Researcher: The target is a DUF2808 domain-containing protein from Cyanophyceae: MKKTLFLAFVLTATTGLFVPNSHASANENGTLPYISANNSFPPTRADIVRHTFEISNPNNSKQISQIMIQVPEVVKWSNKTKDVVVTDKSGKKVNANVSIKDQNIELNFPESIAPGSELEIDIKNIERVTQGNGPVYRLFAKFDPNSTPMSIGIARFRLY
The starting minibinder is: MKVYYLFEKKLKREDGSFVEIELDYYPEIGELLVYAFFYKNEKLTKMKGGMMLRIPREDFEEVLKQAEGIKNEELKKLFKEGIKEAIKQ

Structure prediction before any mutation:
């Protein structure tokens, strides 16, 4: 790691000189996938919501074969694969083989996700969380199905 | 996958906006992850963005040294304690 990168990260986070519009990775020159946004819909006190994750695979990255979402225990939802939907930037459905085990959602892409692509992943039929500091999901990706997963970020959702 | 949640801290930034900083350790990957989530308000309800820093194990000692340069004393202490804990793991 460059000698000043960590300290520069903390300085940027604490001073207010810059506010990133997305979940950017500070230690990459745009070469790894990342979470660019997350939202809860509807943004109200509705009893049932969906949680959405926008994922960016930058231009100088590699093909993504898998995305894994670690669902926090506080989130109660259907746990049905039909309630996990992946769409591209134009809103077209992306083919993904979805499996769910315990608190992990695994998305395997028969047609891998090219560099320069953006995805939206929706988890539907979630009971609105009313206690705690808001649920935090942890997301991972693999370029090669046999590799160790890499973290692509976390997503915290607000309580309503 | 195993994760150790080392700390989470909400801070008011110098411009009056808010940030939540989180340090996580993933032993199976061998990395520390530093997150910053930015908000307009104290209740953390209007998220404006975020940043992530990935720290591989070979950099833990260097990052611990860099933490001495953090101005906010409470944040400095949290990072030092968290990075030391990850080094022990």
């Amino acid at each position: 790691m460059k000698k000043t990168l960590f300290l520069a990260f903390v300085l940027t986070a604490t001073t207010g000189l810059f506010v990133p519009n997305s979940h950017a990775s500070a230690n990459e020159n745009g070469t790894l996938p990342y979470i660019s946004a997350n939202n809860s819909f509807p943004p109200t006190r509705a009893d049932i919501v969906r949680h959405t994750f926008e994922i960016s695979n930058p231009n100088n990255s590699k093909q993504i074969s898998q995305i894994m979402i670690q669902v926090p225990e506080v989130v109660k939802w259907s746990n049905k694969t039909k309630d996990v939907v992946v769409t591209d930037k134009s809103g077209k459905k992306v083919n993904a083989n979805v499996s769910i085990k315990d608190q992990n959602i695994e998305l395997n892409f028969p047609e891998s996700i090219a560099p320069g692509s953006e995805l939206e992943i929706d988890i539907k039929n979630i009971e609105r969380v009313t206690q705690g500091n808001g649920p935090v999901y942890r997301l991972f990706a693999k370029f090669d199905p046999n590799s160790t997963p890499m973290s692509i970020g976390i997503a915290r959702f607000r309580l309503y | 996958m195993k994760v150790y949640y080392l700390f989470e801290k909400k801070l008011k930034r110098e411009d009056g906006s808010f940030v939540e900083i989180e340090l996580d350790y993933y032993p199976e990957i061998g990395e520390l992850l530093v997150y910053a989530f930015f908000y307009k308000n104290e209740k953390l309800t209007k998220m404006k963005g975020g940043m992530m820093l990935r720290i591989p194990r070979e950099d833990f000692e260097e990052v611990l040294k860099q933490a001495e340069g953090i101005k906010n004393e409470e944040l400095k202490k949290l990072f030092k304690e968290g990075i030391k804990e990850a080094i022990k793991q």

Modeller: All the structures and outcomes here come from computed predictions, and none is measured.

Researcher: The first variant is F38N+D59M. The binder's Phe38, on strand 3, rests against target Ala13 and Pro20. Its Asp59, on helix 1, touches target Met1 and hydrogen-bonds to that residue's backbone. What happens?

Modeller: The pair is predicted to improve binding greatly, and it becomes the current lead. Asn38 makes no lasting target contact, while Met59 lies against Met1 without the hydrogen bond. The binder shifts, bringing its Tyr5 and Glu8 to target Asn133. Removing the ring may allow a better fit, but this variant cannot separate the two substitutions.

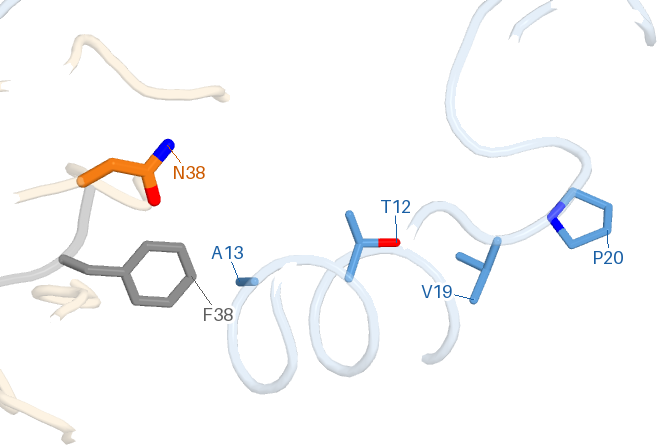
F38N, with the old side chain in gray, the new one in orange, and target Thr12, Ala13, Val19 and Pro20 in blue. Dashes in these pictures mark polar contacts in a single prediction; the text counts only contacts that most of the models share.

Researcher: What about G49T+Q66F? Binder Gly49, on strand 4, makes a backbone hydrogen bond to target Asn38. Gln66, on helix 1, hydrogen-bonds to the backbone of target Lys3, Phe6 and Leu7.

Modeller: These are predicted to destabilize the complex severely, leaving no reliable placement for the binder. Phenylalanine's ring cannot supply glutamine's hydrogen bonds, and threonine may crowd a spot suited to glycine. Either could be responsible.

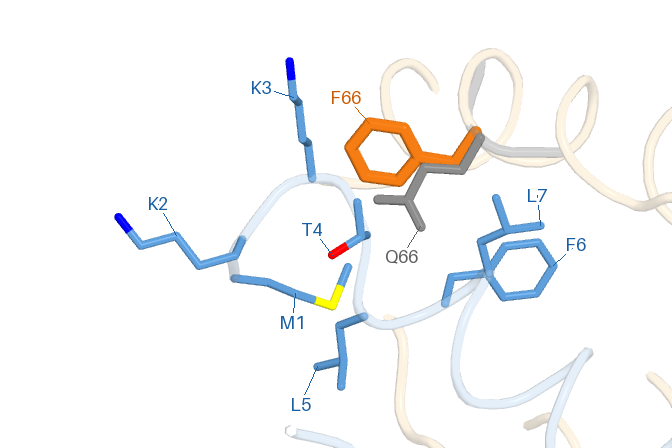
Q66F beside target Met1 through Leu7.

Researcher: N38F restores the binder's original phenylalanine and keeps Met59. The asparagine has no persistent target contact. Does the swap matter?

Modeller: Yes, it is predicted to impair binding sharply. Phe38 meets target Ala13 again, but the binder moves, and its Tyr5, Glu8 and Glu22 lose target Asn133. So Asn38 matters in the current lead, probably because the bulkier ring favors a poorer overall arrangement.

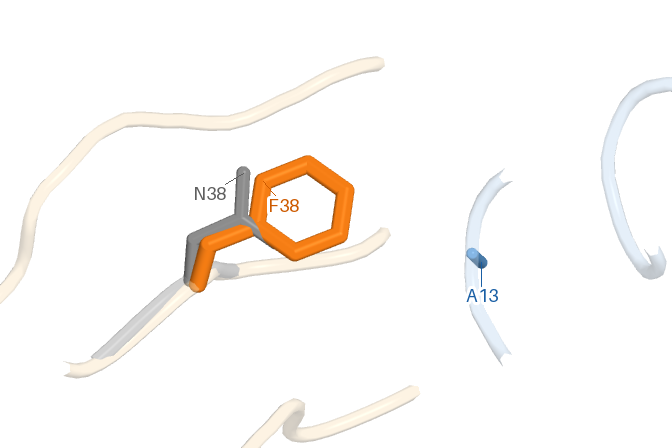
N38F with target Ala13.

Researcher: Binder Leu75, on helix 2, only grazes target Val10 and Thr14. How does L75W fare?

Modeller: It is predicted to destabilize the complex markedly. Trp75 does lean on Thr14, but the binder repositions. Its Tyr5 and Glu8 leave target Asn133, and its Arg13 loses a hydrogen bond to the backbone of target Ala13. The large indole probably cannot fit without displacing other contacts.

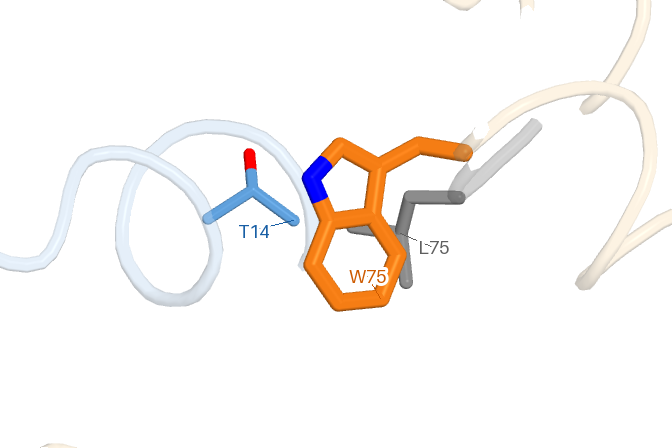
L75W with target Thr14.

Researcher: On strand 2, binder Glu20 forms a salt bridge with target Arg156. What does E20Q do?

Modeller: It is predicted to impair binding heavily. Gln20 only brushes Arg156, the binder shifts, and contacts with target Asn133 disappear. Glutamine has nearly the same shape as glutamate, so the negative charge is likely what counts beside this arginine.

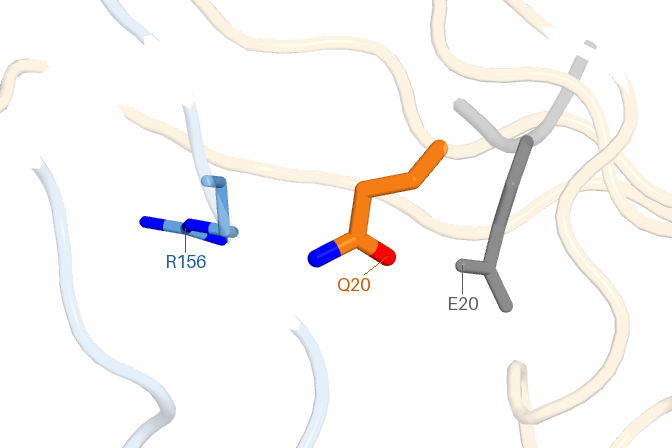
E20Q with target Arg156.

Researcher: G49N changes only the binder glycine whose backbone bonds to target Asn38. What is the result?

Modeller: This substitution is predicted to destabilize the complex drastically, and no dependable binding arrangement emerges. Together with the threonine-containing variant, it suggests that this position has little room for a side chain, or needs a backbone conformation that comes easily only to glycine.

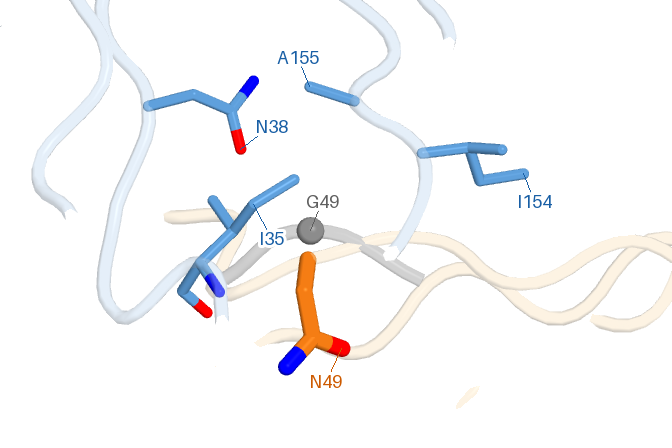
G49N among target Ile35, Asn38, Ile154 and Ala155.

Researcher: And Y35P? Binder Tyr35, on strand 3, lies against target Val136 and Ile154.

Modeller: Proline is predicted to impair binding severely, with the binder's position becoming uncertain. It removes the ring covering two hydrophobic residues. It also lacks a backbone NH and fits poorly in strands, so the binder's own sheet may suffer.

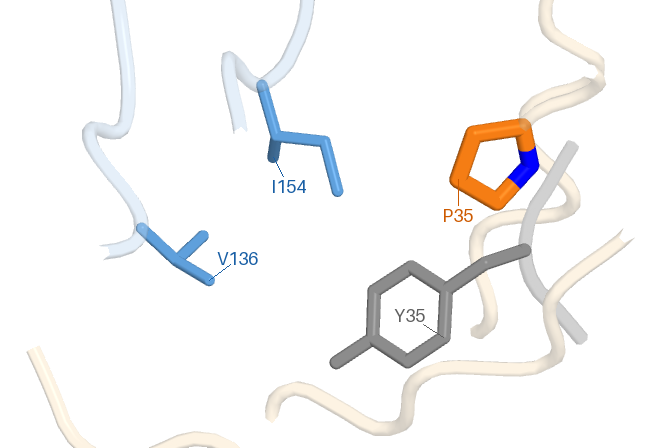
Y35P with target Val136 and Ile154.

Researcher: In I21V+A36S, binder Ile21 on strand 2 lightly touches target Ala13 and Thr14, while Ala36 on strand 3 nestles against target Phe9 and Ala13. How do those changes go?

Modeller: Together they are predicted to destabilize the complex substantially. Val21 still skims Ala13 and Ser36 keeps both neighbors, so the contacts explain little. A hydroxyl in a nonpolar patch could be costly, as could a smaller side chain at 21, but neither is isolated.

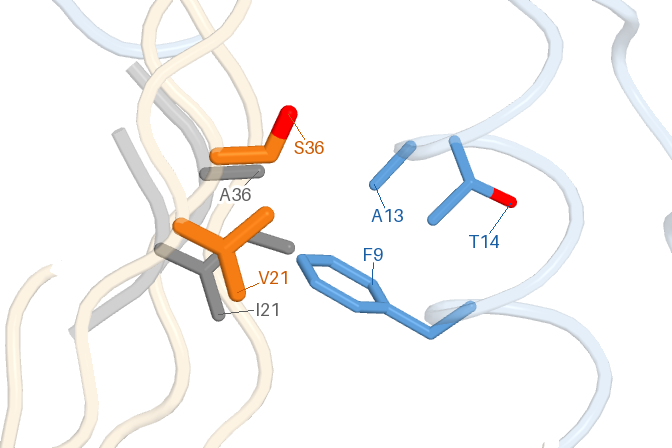
A36S and I21V with target Phe9, Ala13 and Thr14.

Researcher: Binder Ile29 sits in a loop, with no consistent target contact in the current lead. What comes of I29M?

Modeller: It is predicted to improve binding, and this variant becomes the current lead. Met29 has no regular target contact either. Elsewhere, binder Leu44 reaches target Arg158 and binder Thr45 reaches target Tyr160, while Glu8 loses its bond to target Asn133. The effect seems indirect, and its cause is unclear.

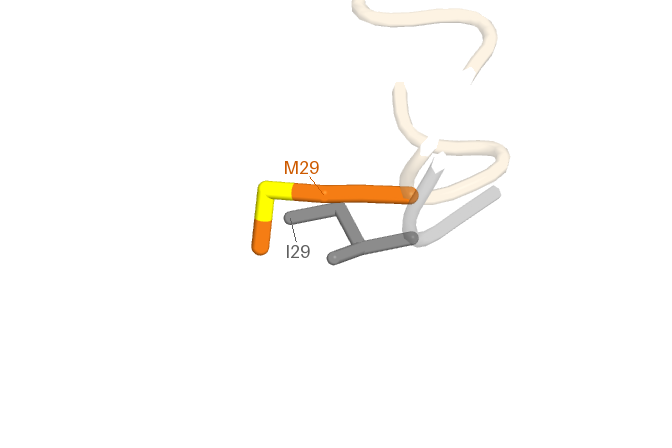
I29M, with no target residue near enough to draw.

Researcher: Binder Tyr39, on strand 3, rests on target Arg158. What is expected for Y39K?

Modeller: It is predicted to impair binding greatly, and the binder no longer docks convincingly. An aromatic ring can stack against arginine, whereas lysine brings another positive charge. Lost packing and repulsion are both plausible reasons.

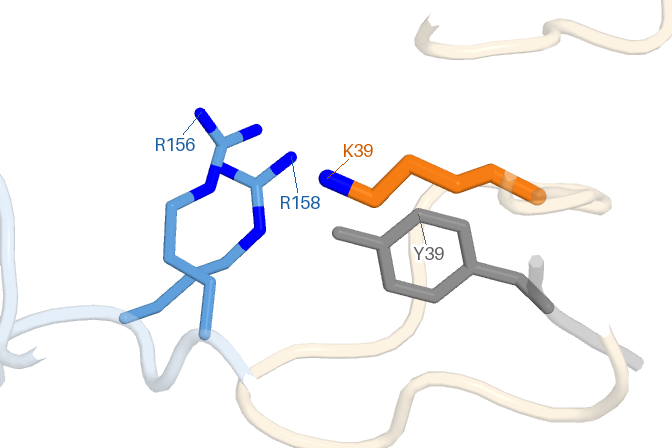
Y39K with target Arg156 and Arg158.

Researcher: M52E is on strand 4, where the binder's methionine contacts target Arg138 and Ile154. Which way does it go?

Modeller: Glutamate is predicted to stabilize the complex, so it joins Asn38, Met59 and Met29 in the current lead. Glu52 keeps both contacts and adds a salt bridge to Arg138, which also gains a hydrogen bond from binder Tyr35. Binder Glu8 and Glu20 lose salt bridges to target Arg156 and Arg158, respectively. Glutamate probably suits the site because its methylenes can pack while its tip pairs with the arginine.

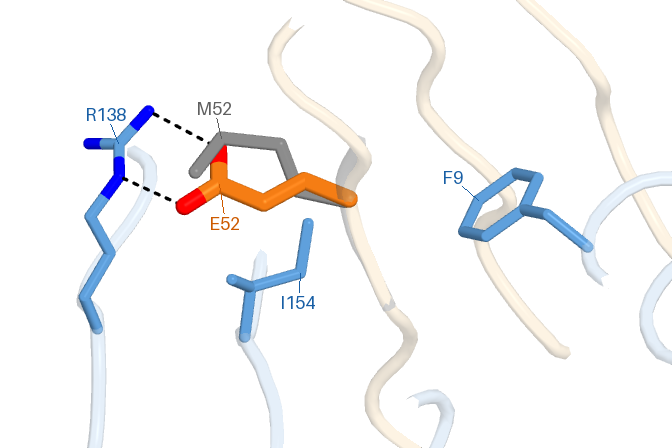
M52E with target Phe9, Arg138 and Ile154.

Researcher: What about V63A+F79S? Binder Val63, on helix 1, touches target Phe6, and Phe79, on helix 2, touches target Phe6 and Val10.

Modeller: The combination is predicted to destabilize the complex strongly. Neither Ala63 nor Ser79 holds a target contact, the binder moves, and its Arg13 loses target Ala13, Thr14 and Thr15. The smaller side chains probably leave the target helix's hydrophobic face poorly covered, though their separate shares are unknown.

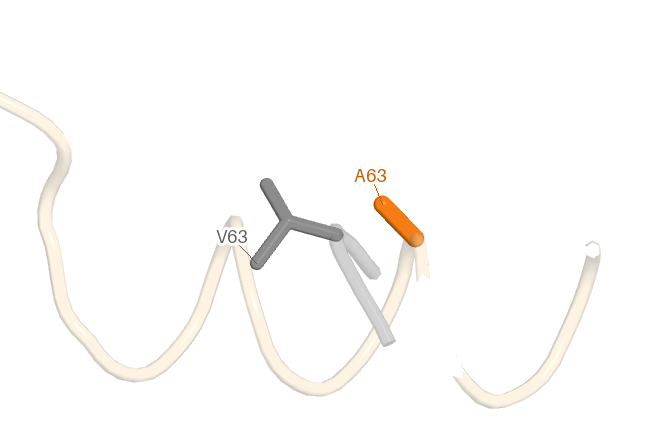
V63A, with no target residue within drawing range.

Researcher: Binder Val34, on strand 3, sits against target Phe6 and Phe9. Does V34L change anything?

Modeller: It is predicted to leave binding essentially unchanged, so the current lead keeps valine. Leu34 contacts the same two rings, with some gains and losses elsewhere. This spot seems to accept either aliphatic side chain.

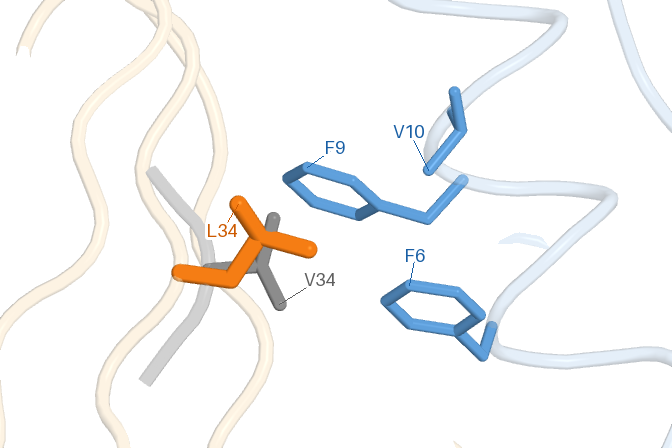
V34L with target Phe6, Phe9 and Val10.

Researcher: E22A+E52K alters two binder glutamates. Glu22, on strand 2, pairs with target Arg156, and Glu52 pairs with target Arg138 while touching Ile154. What follows?

Modeller: They are predicted to impair binding drastically, and no credible bound arrangement remains. Alanine cannot form a salt bridge, and lysine would put a positive charge next to Arg138. Both probably work against this arginine-rich surface, but the variant cannot tell us which matters more.

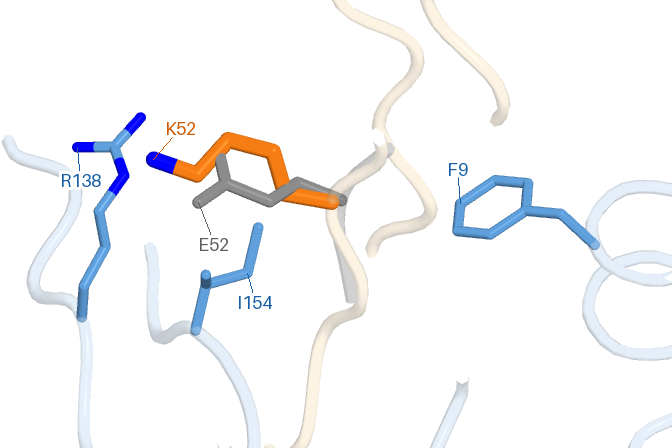
E52K with target Phe9, Arg138 and Ile154.

Researcher: Binder Phe37, on strand 3, spans target Val136, Ile154 and Arg156. How does F37A turn out?

Modeller: It is predicted to destabilize the complex severely, with the binder finding no well-defined position. A methyl group cannot cover what the ring does, so it likely leaves a gap against the target's strands.

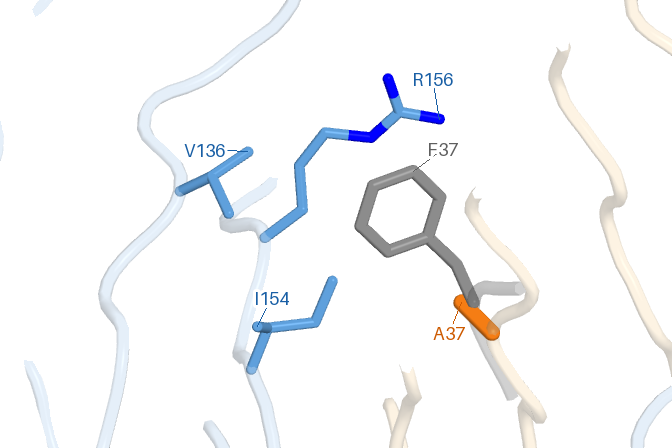
F37A with target Val136, Ile154 and Arg156.

Researcher: Which design is best overall?

Modeller: The one carrying I29M+F38N+M52E+D59M. It is predicted to bind far better than the starting design, and its modelled interface is confident: MKVYYLFEKKLKREDGSFVEIELDYYPEMGELLVYAFNYKNEKLTKMKGGMELRIPREMFEEVLKQAEGIKNEELKKLFKEGIKEAIKQ

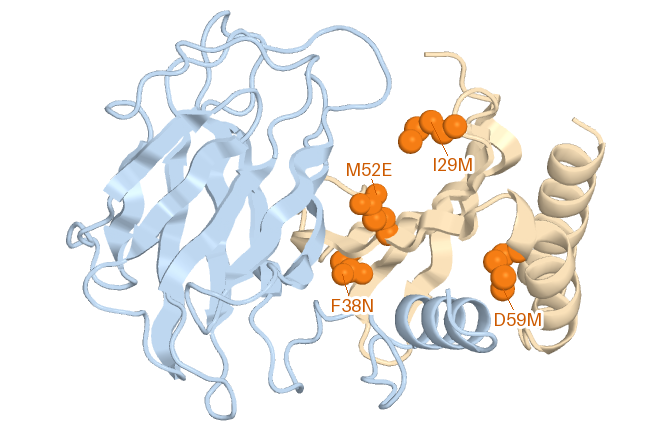
The final complex, with the target pale blue, the binder pale orange, and side chains that differ from the start as orange spheres.

Researcher: So what does this target want from a binder?

Modeller: The predictions favor nonpolar cover for the target's N-terminal helix, especially Phe6, Phe9 and Val10. Binder Val34, Ala36, Met51, Leu53, Ile55, Val63, Ile70 and Phe79 provide it, and leucine is tolerated at 34. Met59 meets target Met1 and Gln66 hydrogen-bonds to the nearby backbone, though neither is tested alone.

Against the target's strands, they favor aromatic rings at binder positions 35 and 37, over Val136 and Ile154, and glutamates at 20, 22 and 52 to pair with Arg156 and Arg138. Binder position 49 is best left as glycine, bonding through its backbone to target Asn38. Asn38, Met29 and Tyr39 of the binder are also preferred, despite lacking steady target contacts in the final model.

The predictions argue against removing those negative charges, placing lysine near the target's arginines, putting proline at 35, shrinking the main hydrophobic side chains, or adding bulky rings at 38 or 75.